The target is a phosphohydrolase from a Candidatus Bathyarchaeota archaeon.

Target sequence: MSDADKLDAMGAVGIYRAAQYSVEHERPPKEFINHFHEKLLKLKDILYTVEAKKLAEKRHKFMLNYLDQIGKELKGLS

Starting nanobody, numbered sequentially along the chain: QVQLVESGGGLVQAGGSLRLSCAASGITDSILTTAWYRQDPGKQRALVARIFKSGLILYDDSVKGRFTISRDNAKNTVHLQMNSLKPEDTAVYYCNAYLQDTTDQYWGQGTQVTVSS

Folding the sequences together gives this model.
Amino acid sequence: MSDADKLDAMGAVGIYRAAQYSVEHERPPKEFINHFHEKLLKLKDILYTVEAKKLAEKRHKFMLNYLDQIGKELKGLS
Amino acid sequence: QVQLVESGGGLVQAGGSLRLSCAASGITDSILTTAWYRQDPGKQRALVARIFKSGLILYDDSVKGRFTISRDNAKNTVHLQMNSLKPEDTAVYYCNAYLQDTTDQYWGQGTQVTVSS
């Protein structure tokens, strides 16, 4: 998997694609969130180029903010 | 100036317990996440557990049911309770934090955990 492919799985676009996949495969919110730990939050650590690593930090941080927010919202729904 | 200081590492027999602590100082922004990573000799750091400002917690599958991450907001301290330790848990454990409003991350110096037998 190229650096470009990894970056496409990160950040706002990565969240959209992961959500789309979860709907298509009937994953509940808990499994969607676990997917971040299992794969998406690890992607920044396997990039090759300096430029990709810099962009990845921004996208990684965006995903952490998203997870924090959805954590709050799911507490209110359950 | 933000600093993270780990403590609680040491030598323990397999099946034993340790409690790691990560004390944060110099915080001028809220902490978004605090995480524990571990590094085996010759390998990259691997995520063990993460706690978010919201209270969301993520564990690596290898430690679920054995390790518990918790937070004491009054002391700006995060703990990792490590039970049922195995020799494969032997590693340097690092504390990591992201603040709410920057892309900067912070690392502690690490604490050695050694599980014998």

All structures and binding effects here come from computation, and none has been measured.

Q: Binder Q105, in CDR3, hydrogen-bonds to target E57. Any binding penalty from Q105N?

A: None is predicted, and no bonus either. The shorter asparagine only grazes E57, and binder Y98 and T103 lose their packing on target K61, so these contacts seem dispensable. The starting sequence remains the working design.

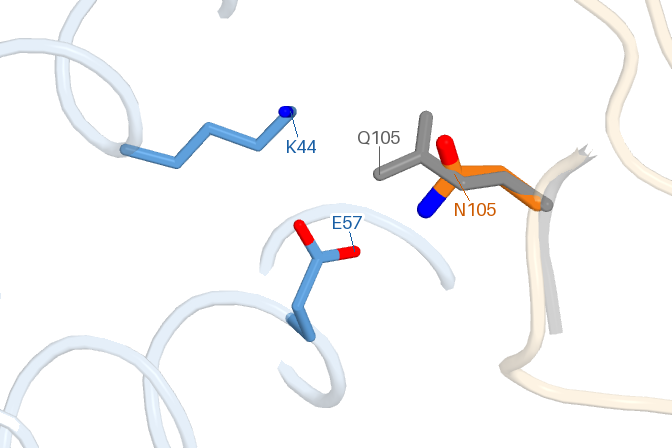
Q105N near target K44 and E57, with the old side chain gray, the new one orange and target residues blue. Here and below, any dashes link polar atoms that lie close in one sampled model; a bond that most other predictions lack is treated as absent in the text.

Q: Binder L32, in CDR1, rests against target K61, L64, N65 and D68. If the binder carried L32K, would its binding get stronger?

A: No, it is predicted to weaken greatly, and no reliable bound structure emerges. Leucine probably covers L64 and the hydrocarbon parts of its neighbors, a poor place to bury a charge even with D68 nearby. L32 stays.

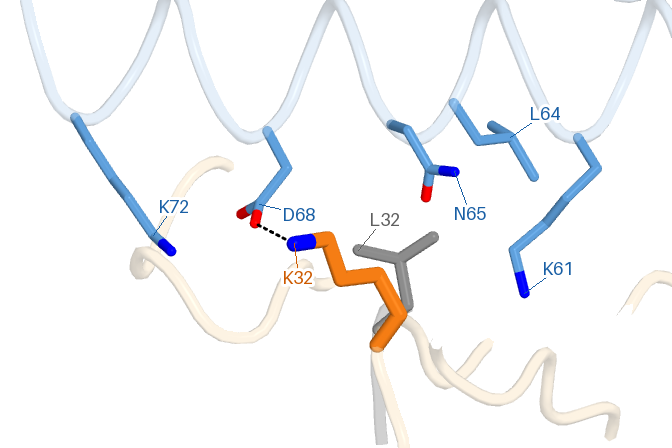
L32K with target K61, L64, N65, D68 and K72.

Q: Binder L58, in CDR2, leans on target H37. What is the verdict on L58M: tighter, looser or the same binding?

A: Tighter, by prediction. Methionine packs on target I33 and L67 instead, and its longer, flexible chain probably reaches nonpolar surface more easily. The gain comes despite the loss of binder Y98's packing on target K61 and Q105's bond to target E57. L58M joins the working design.

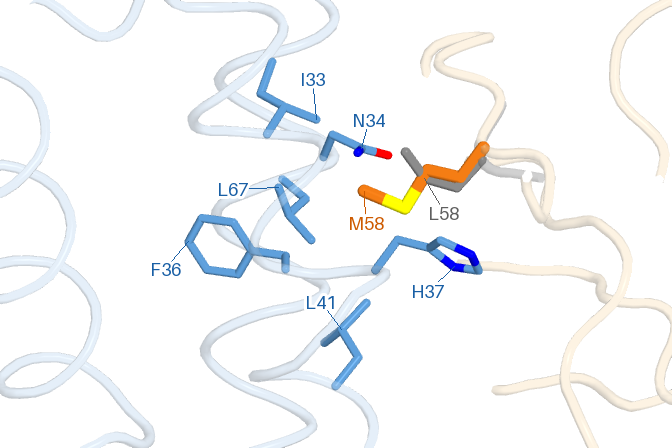
L58M with target I33, N34, F36, H37, L41 and L67.

Q: Binder T33, in CDR1, touches target L64. Does T33I weaken binding?

A: Yes, in the model it does. Isoleucine still packs on L64, but the neighbors rearrange: among other shifts, binder R50 leaves L64, L32 leaves target K61, and Y98 loses its hydrogen bond to target E57. The extra bulk may unsettle a close fit. T33 stays.

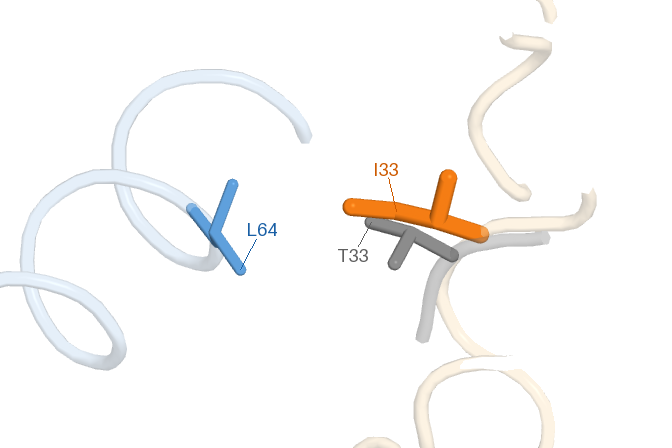
T33I beside target L64.

Q: Binder L56, in CDR2, lies against target L67 and G71. Would L56T bind any differently from the working design?

A: Yes, it is expected to bind more weakly. Threonine merely brushes target G71 and K75, binder M58 slips off L67, and S54 loses a bond to the backbone of target D68. A short polar side chain probably cannot cover L67 as leucine does, and contacts regained elsewhere do not compensate. L56 stays.

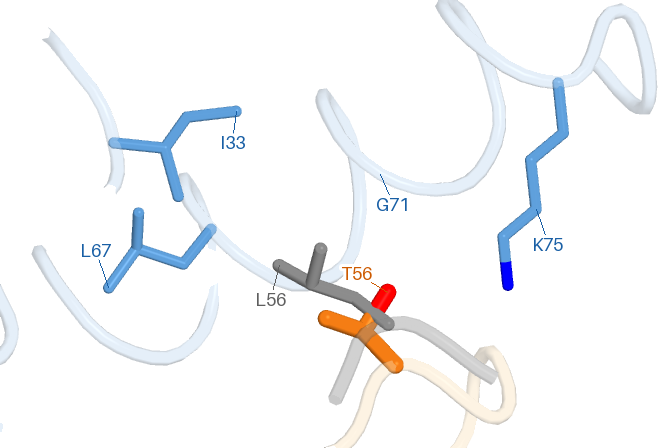
L56T with target I33, L67, G71 and K75.

Q: Back at binder T33, which packs on target L64, is there any penalty from T33D?

A: Yes, a penalty is predicted. Aspartate hardly touches L64, and its charge is a poor partner for leucine. Since isoleucine also does worse, the site seems to suit something both small and uncharged. The swap is dropped.

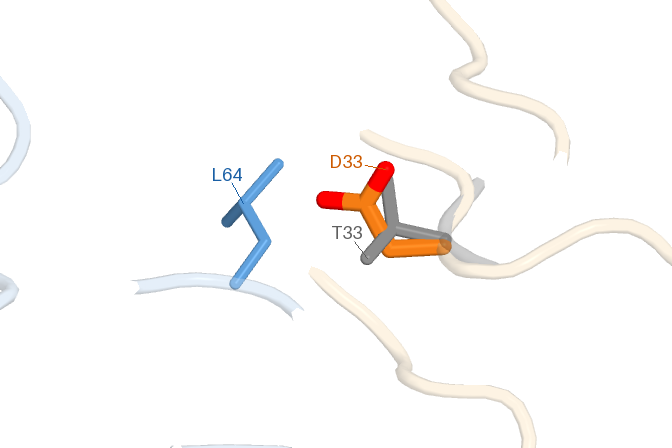
T33D beside target L64.

Q: If the binder carried L32N, replacing the leucine that meets target K61, L64, N65 and D68, would binding get stronger?

A: No, the prediction is far weaker binding, with no dependable placement on the target. Asparagine is neutral and close to leucine in size, so charge alone cannot explain the trouble at this position. The likelier need is a nonpolar side chain, and L32 is kept.

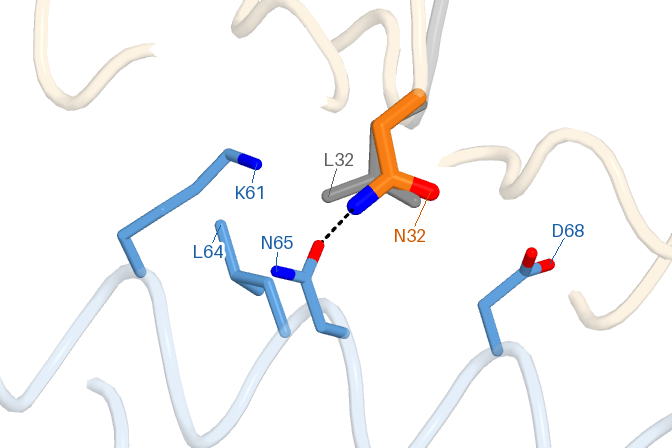
L32N with target K61, L64, N65 and D68.

Q: Binder L32 and T33 both contact target L64, and L56 contacts target L67 and G71. Y98, in CDR3, bonds to target E57 and packs on target H60 and L64. Are L32E, T33D, L56I and Y98F together tighter, looser or the same?

A: Much looser, as computed, and the complex cannot be modelled with confidence. The swaps put negative charges beside L64 and remove the tyrosine hydroxyl. The single swaps at 32 and 33 make those positions suspects, but L56I and Y98F cannot be judged separately. None is kept.

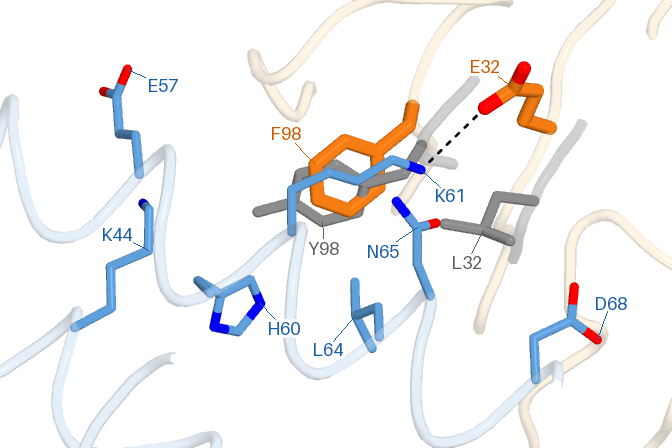
Y98F and L32E with target K44, E57, H60, K61, L64, N65 and D68.

Q: In CDR2, binder S54 hydrogen-bonds to target D68 and K75 and packs on D68 and K72, while G55 and I57 have no steady contact. In CDR3, T102 makes a backbone bond with target K61. Does combining S54H, G55Q, I57L and T102S weaken binding?

A: No, it is predicted to strengthen it. H54 keeps the packing and bonds to D68, Q55 makes a backbone bond with K75, S102 keeps the bond to K61, and L57 has no lasting contact. The CDR2 turn may fit the target helix better, though no single swap can take the credit. All four enter the working design.

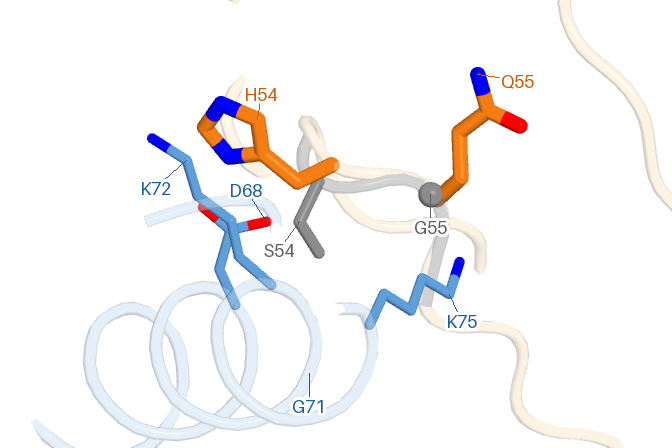
S54H and G55Q with target D68, G71, K72 and K75.

Q: Binder L32 and Y98 both pack on target L64, Y59 in CDR2 makes a backbone bond with target H37, and T103 in CDR3 rests on target K61. Would L32Q, Y59H, Y98L and T103F together make the binder bind any differently?

A: Yes, far more weakly by prediction, with no trustworthy bound structure. Another polar residue at 32 fits the earlier pattern, but losing the tyrosines or enlarging 103 could also contribute. The working design is unchanged.

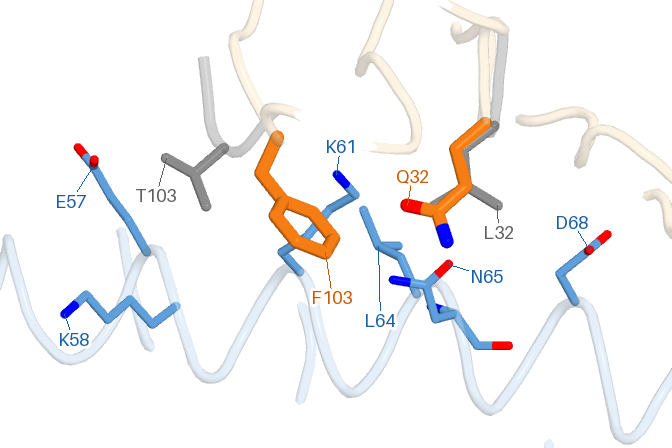
T103F and L32Q, laid onto the earlier design's pose, with target E57, K58, K61, L64, N65 and D68.

Q: Any binding penalty from T103L alone, where the binder's threonine packs on target K61?

A: Yes, a large predicted one, and the binder's position on the target becomes uncertain. Leucine might seem a good partner for lysine's hydrocarbon stem, but it may be too bulky here, or the loop may depend on threonine's shape and hydroxyl. T103 stays.

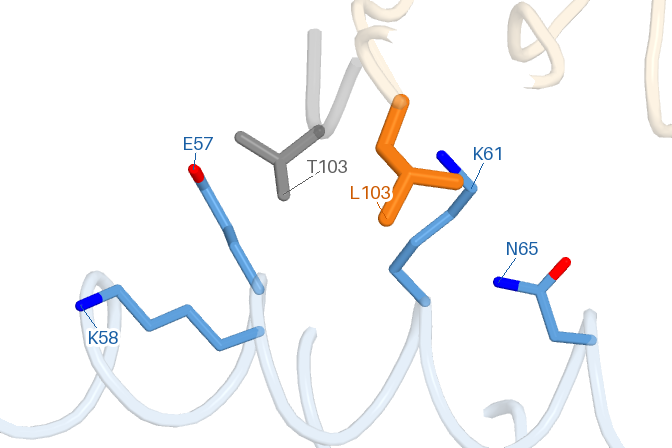
T103L, laid onto the earlier design's pose, with target E57, K58, K61 and N65.

Q: Binder T34, in CDR1, has no steady contact with the target. If the binder carried T34M, would binding get stronger?

A: Yes, it is computed to get stronger. Methionine makes no steady contact either. Binder M58 trades target L67 for H37, while L47 leaves H37 and R50 leaves target L64. These shifts do not explain the gain, though better packing within the nanobody might. T34M joins the working design.

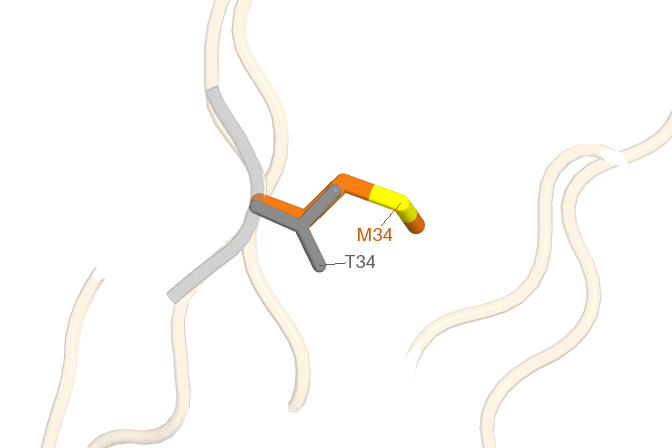
T34M, with no target residue close enough to be drawn.

Q: Binder F52, in CDR2, packs on target L64, L67 and D68. Is F52Y tighter, looser or the same?

A: Looser, the model says. Tyrosine keeps those contacts, and binder R50 returns to L64, but L56 loses target I33 and M58 loses target L41. The added hydroxyl finds no hydrogen bond on the target and may crowd a largely nonpolar site. F52 stays.

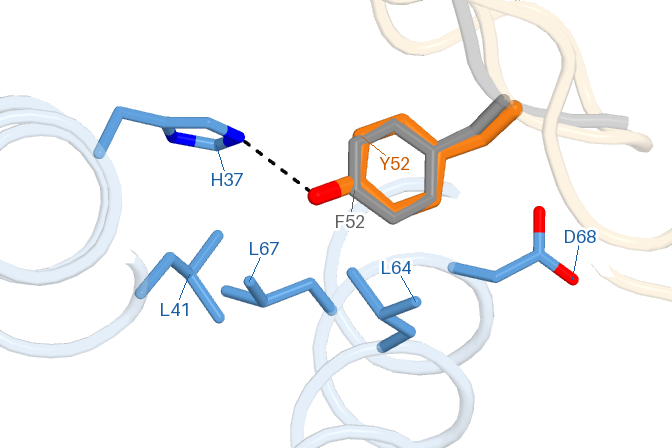
F52Y with target H37, L41, L64, L67 and D68.

Q: Binder Q100, in CDR3, makes a backbone bond with target K61 and a side-chain bond to target N65. Does Q100D weaken binding?

A: No, predicted binding looks unaffected. Aspartate loses the bond to N65 and forms no salt bridge with K61, but keeps the backbone bond. The main chain probably matters more here than the side chain. With nothing gained, Q100 stays.

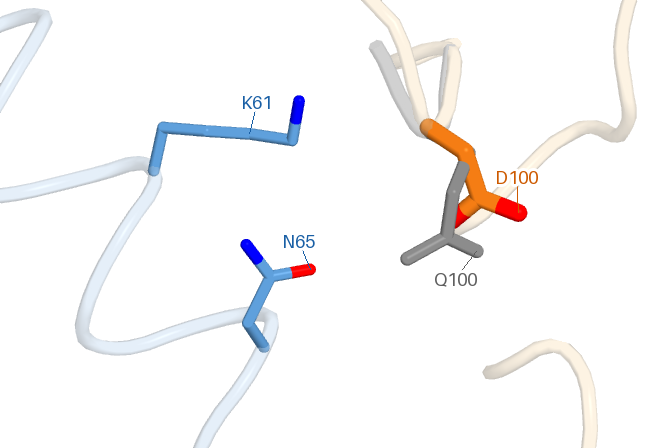
Q100D with target K61 and N65.

Q: Binder H54 packs on target D68 and K72, makes backbone bonds with D68 and K75, and also bonds to the D68 side chain. Would H54N bind any differently from the working design?

A: Yes, more weakly in the prediction. Asparagine keeps the packing and backbone bonds but turns toward the main chain of target L67 and D68, while binder L56 loses L67. Giving up the bond to D68's carboxylate, which serine and histidine both make, may be the cost. H54 stays.

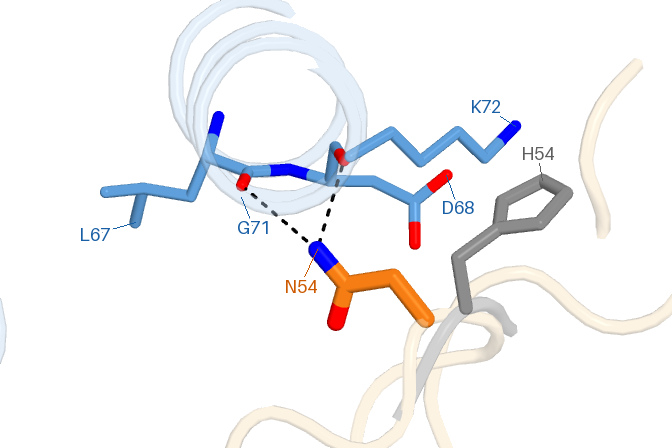
H54N with target L67, D68, G71 and K72.

Q: Returning to binder F52, seated on target L64, L67 and D68, is there any penalty from F52W?

A: Yes, a heavy one is predicted. Tryptophan keeps those contacts, reaches target L41 and bonds to the backbone of L64, while binder M58 loses L41. As with tyrosine, a larger ring probably crowds its neighbors, so added contacts need not mean a better fit. F52 is kept.

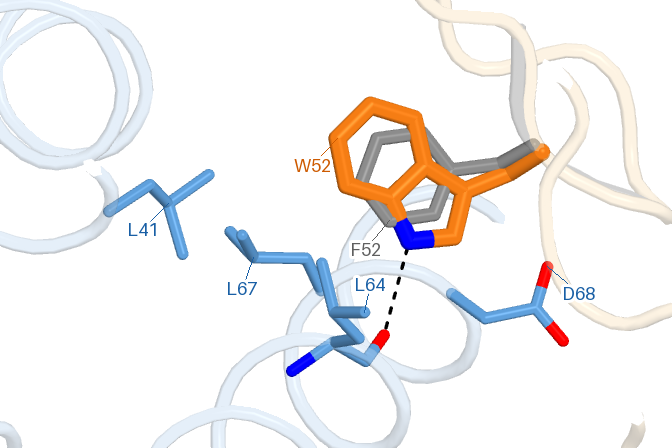
F52W with target L41, L64, L67 and D68.

Q: Binder H54 bonds to target D68, and L56 packs on target I33 and L67. In CDR3, L99 makes a backbone bond with target K61, and T103 packs on target K58 and K61. With H54A, L56H, L99F and T103S, would binding get stronger?

A: No, it is expected to weaken sharply. A54 loses the side-chain bond to D68, and H56 trades its nonpolar contacts for packing on D68 and a bond to L67's backbone. S103 only skims the target, while F99 keeps its backbone bond. Lost packing is a plausible cause, but the blame cannot be divided. None is carried forward.

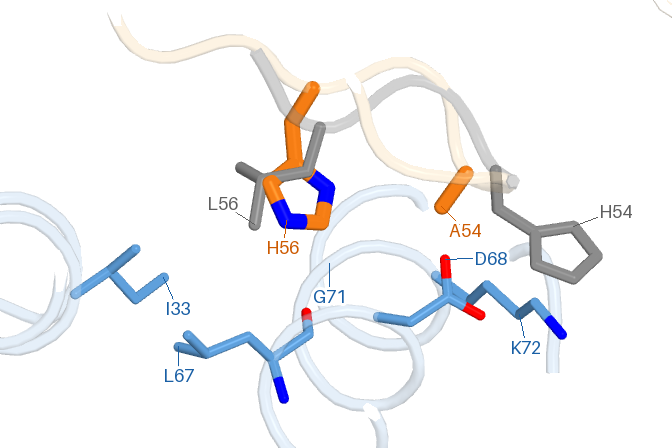
H54A and L56H with target I33, L67, D68, G71 and K72.

Q: Binder H54 engages target D68, K72 and K75, Q55 grazes K75, L57 has no steady contact, and Q105 grazes target K44 and E57. What is the verdict on H54S, Q55G, L57I and Q105H together: tighter, looser or the same?

A: Looser, by prediction. S54 still bonds to D68, G55 and H105 make only glancing contact, and I57 has no steady partner, so the contacts offer little explanation. Restoring the original CDR2 residues at these positions may undo the earlier gain, although Q105H could contribute. The working design stands.

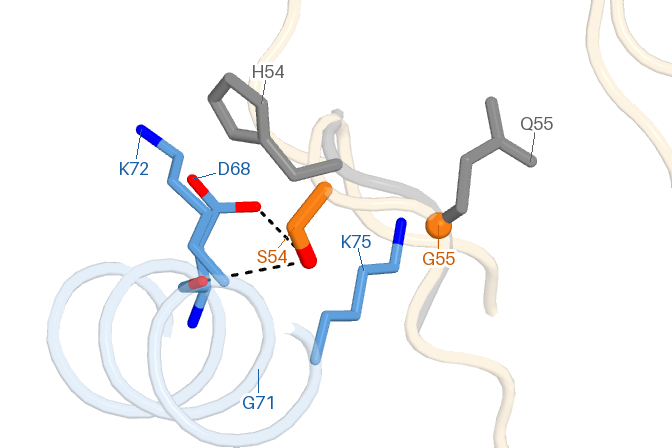
H54S and Q55G with target D68, G71, K72 and K75.

The best design overall carries T34M, S54H, G55Q, I57L, L58M and T102S. It is predicted to bind far better than the starting nanobody, with a confidently modelled interface.

Final sequence: QVQLVESGGGLVQAGGSLRLSCAASGITDSILTMAWYRQDPGKQRALVARIFKHQLLMYDDSVKGRFTISRDNAKNTVHLQMNSLKPEDTAVYYCNAYLQDSTDQYWGQGTQVTVSS

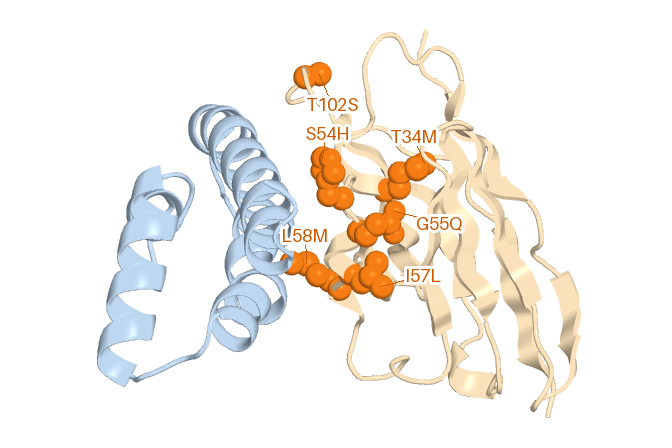
The final complex, with the target pale blue, the binder pale orange and side chains that differ from the start as orange spheres.

The predictions favor a binder that covers the target's helical surface around L64 and L67 with closely fitted, mostly nonpolar side chains. On the binder, that means leucine at 32 and 56, threonine at 33 and phenylalanine at 52. Methionine is favored at 58, where it lies on target H37 and L41, and at 34, away from direct contact.

Around that core, the predictions favor histidine at binder 54, bonding to target D68, in the company of Q55 and L57. In CDR3, T103 packs on target K58 and K61, and the backbone at 99, 100 and 102 holds K61. Y98 contacts target E57, H60, K61 and L64, though it is never swapped alone. Binder positions 100 and 105 tolerate the single swaps tried.

The changes to avoid, by these predictions, are polar or charged residues at binder 32, extra bulk or charge at 33, larger rings at 52, asparagine at 54, a short polar residue at 56 and leucine at 103.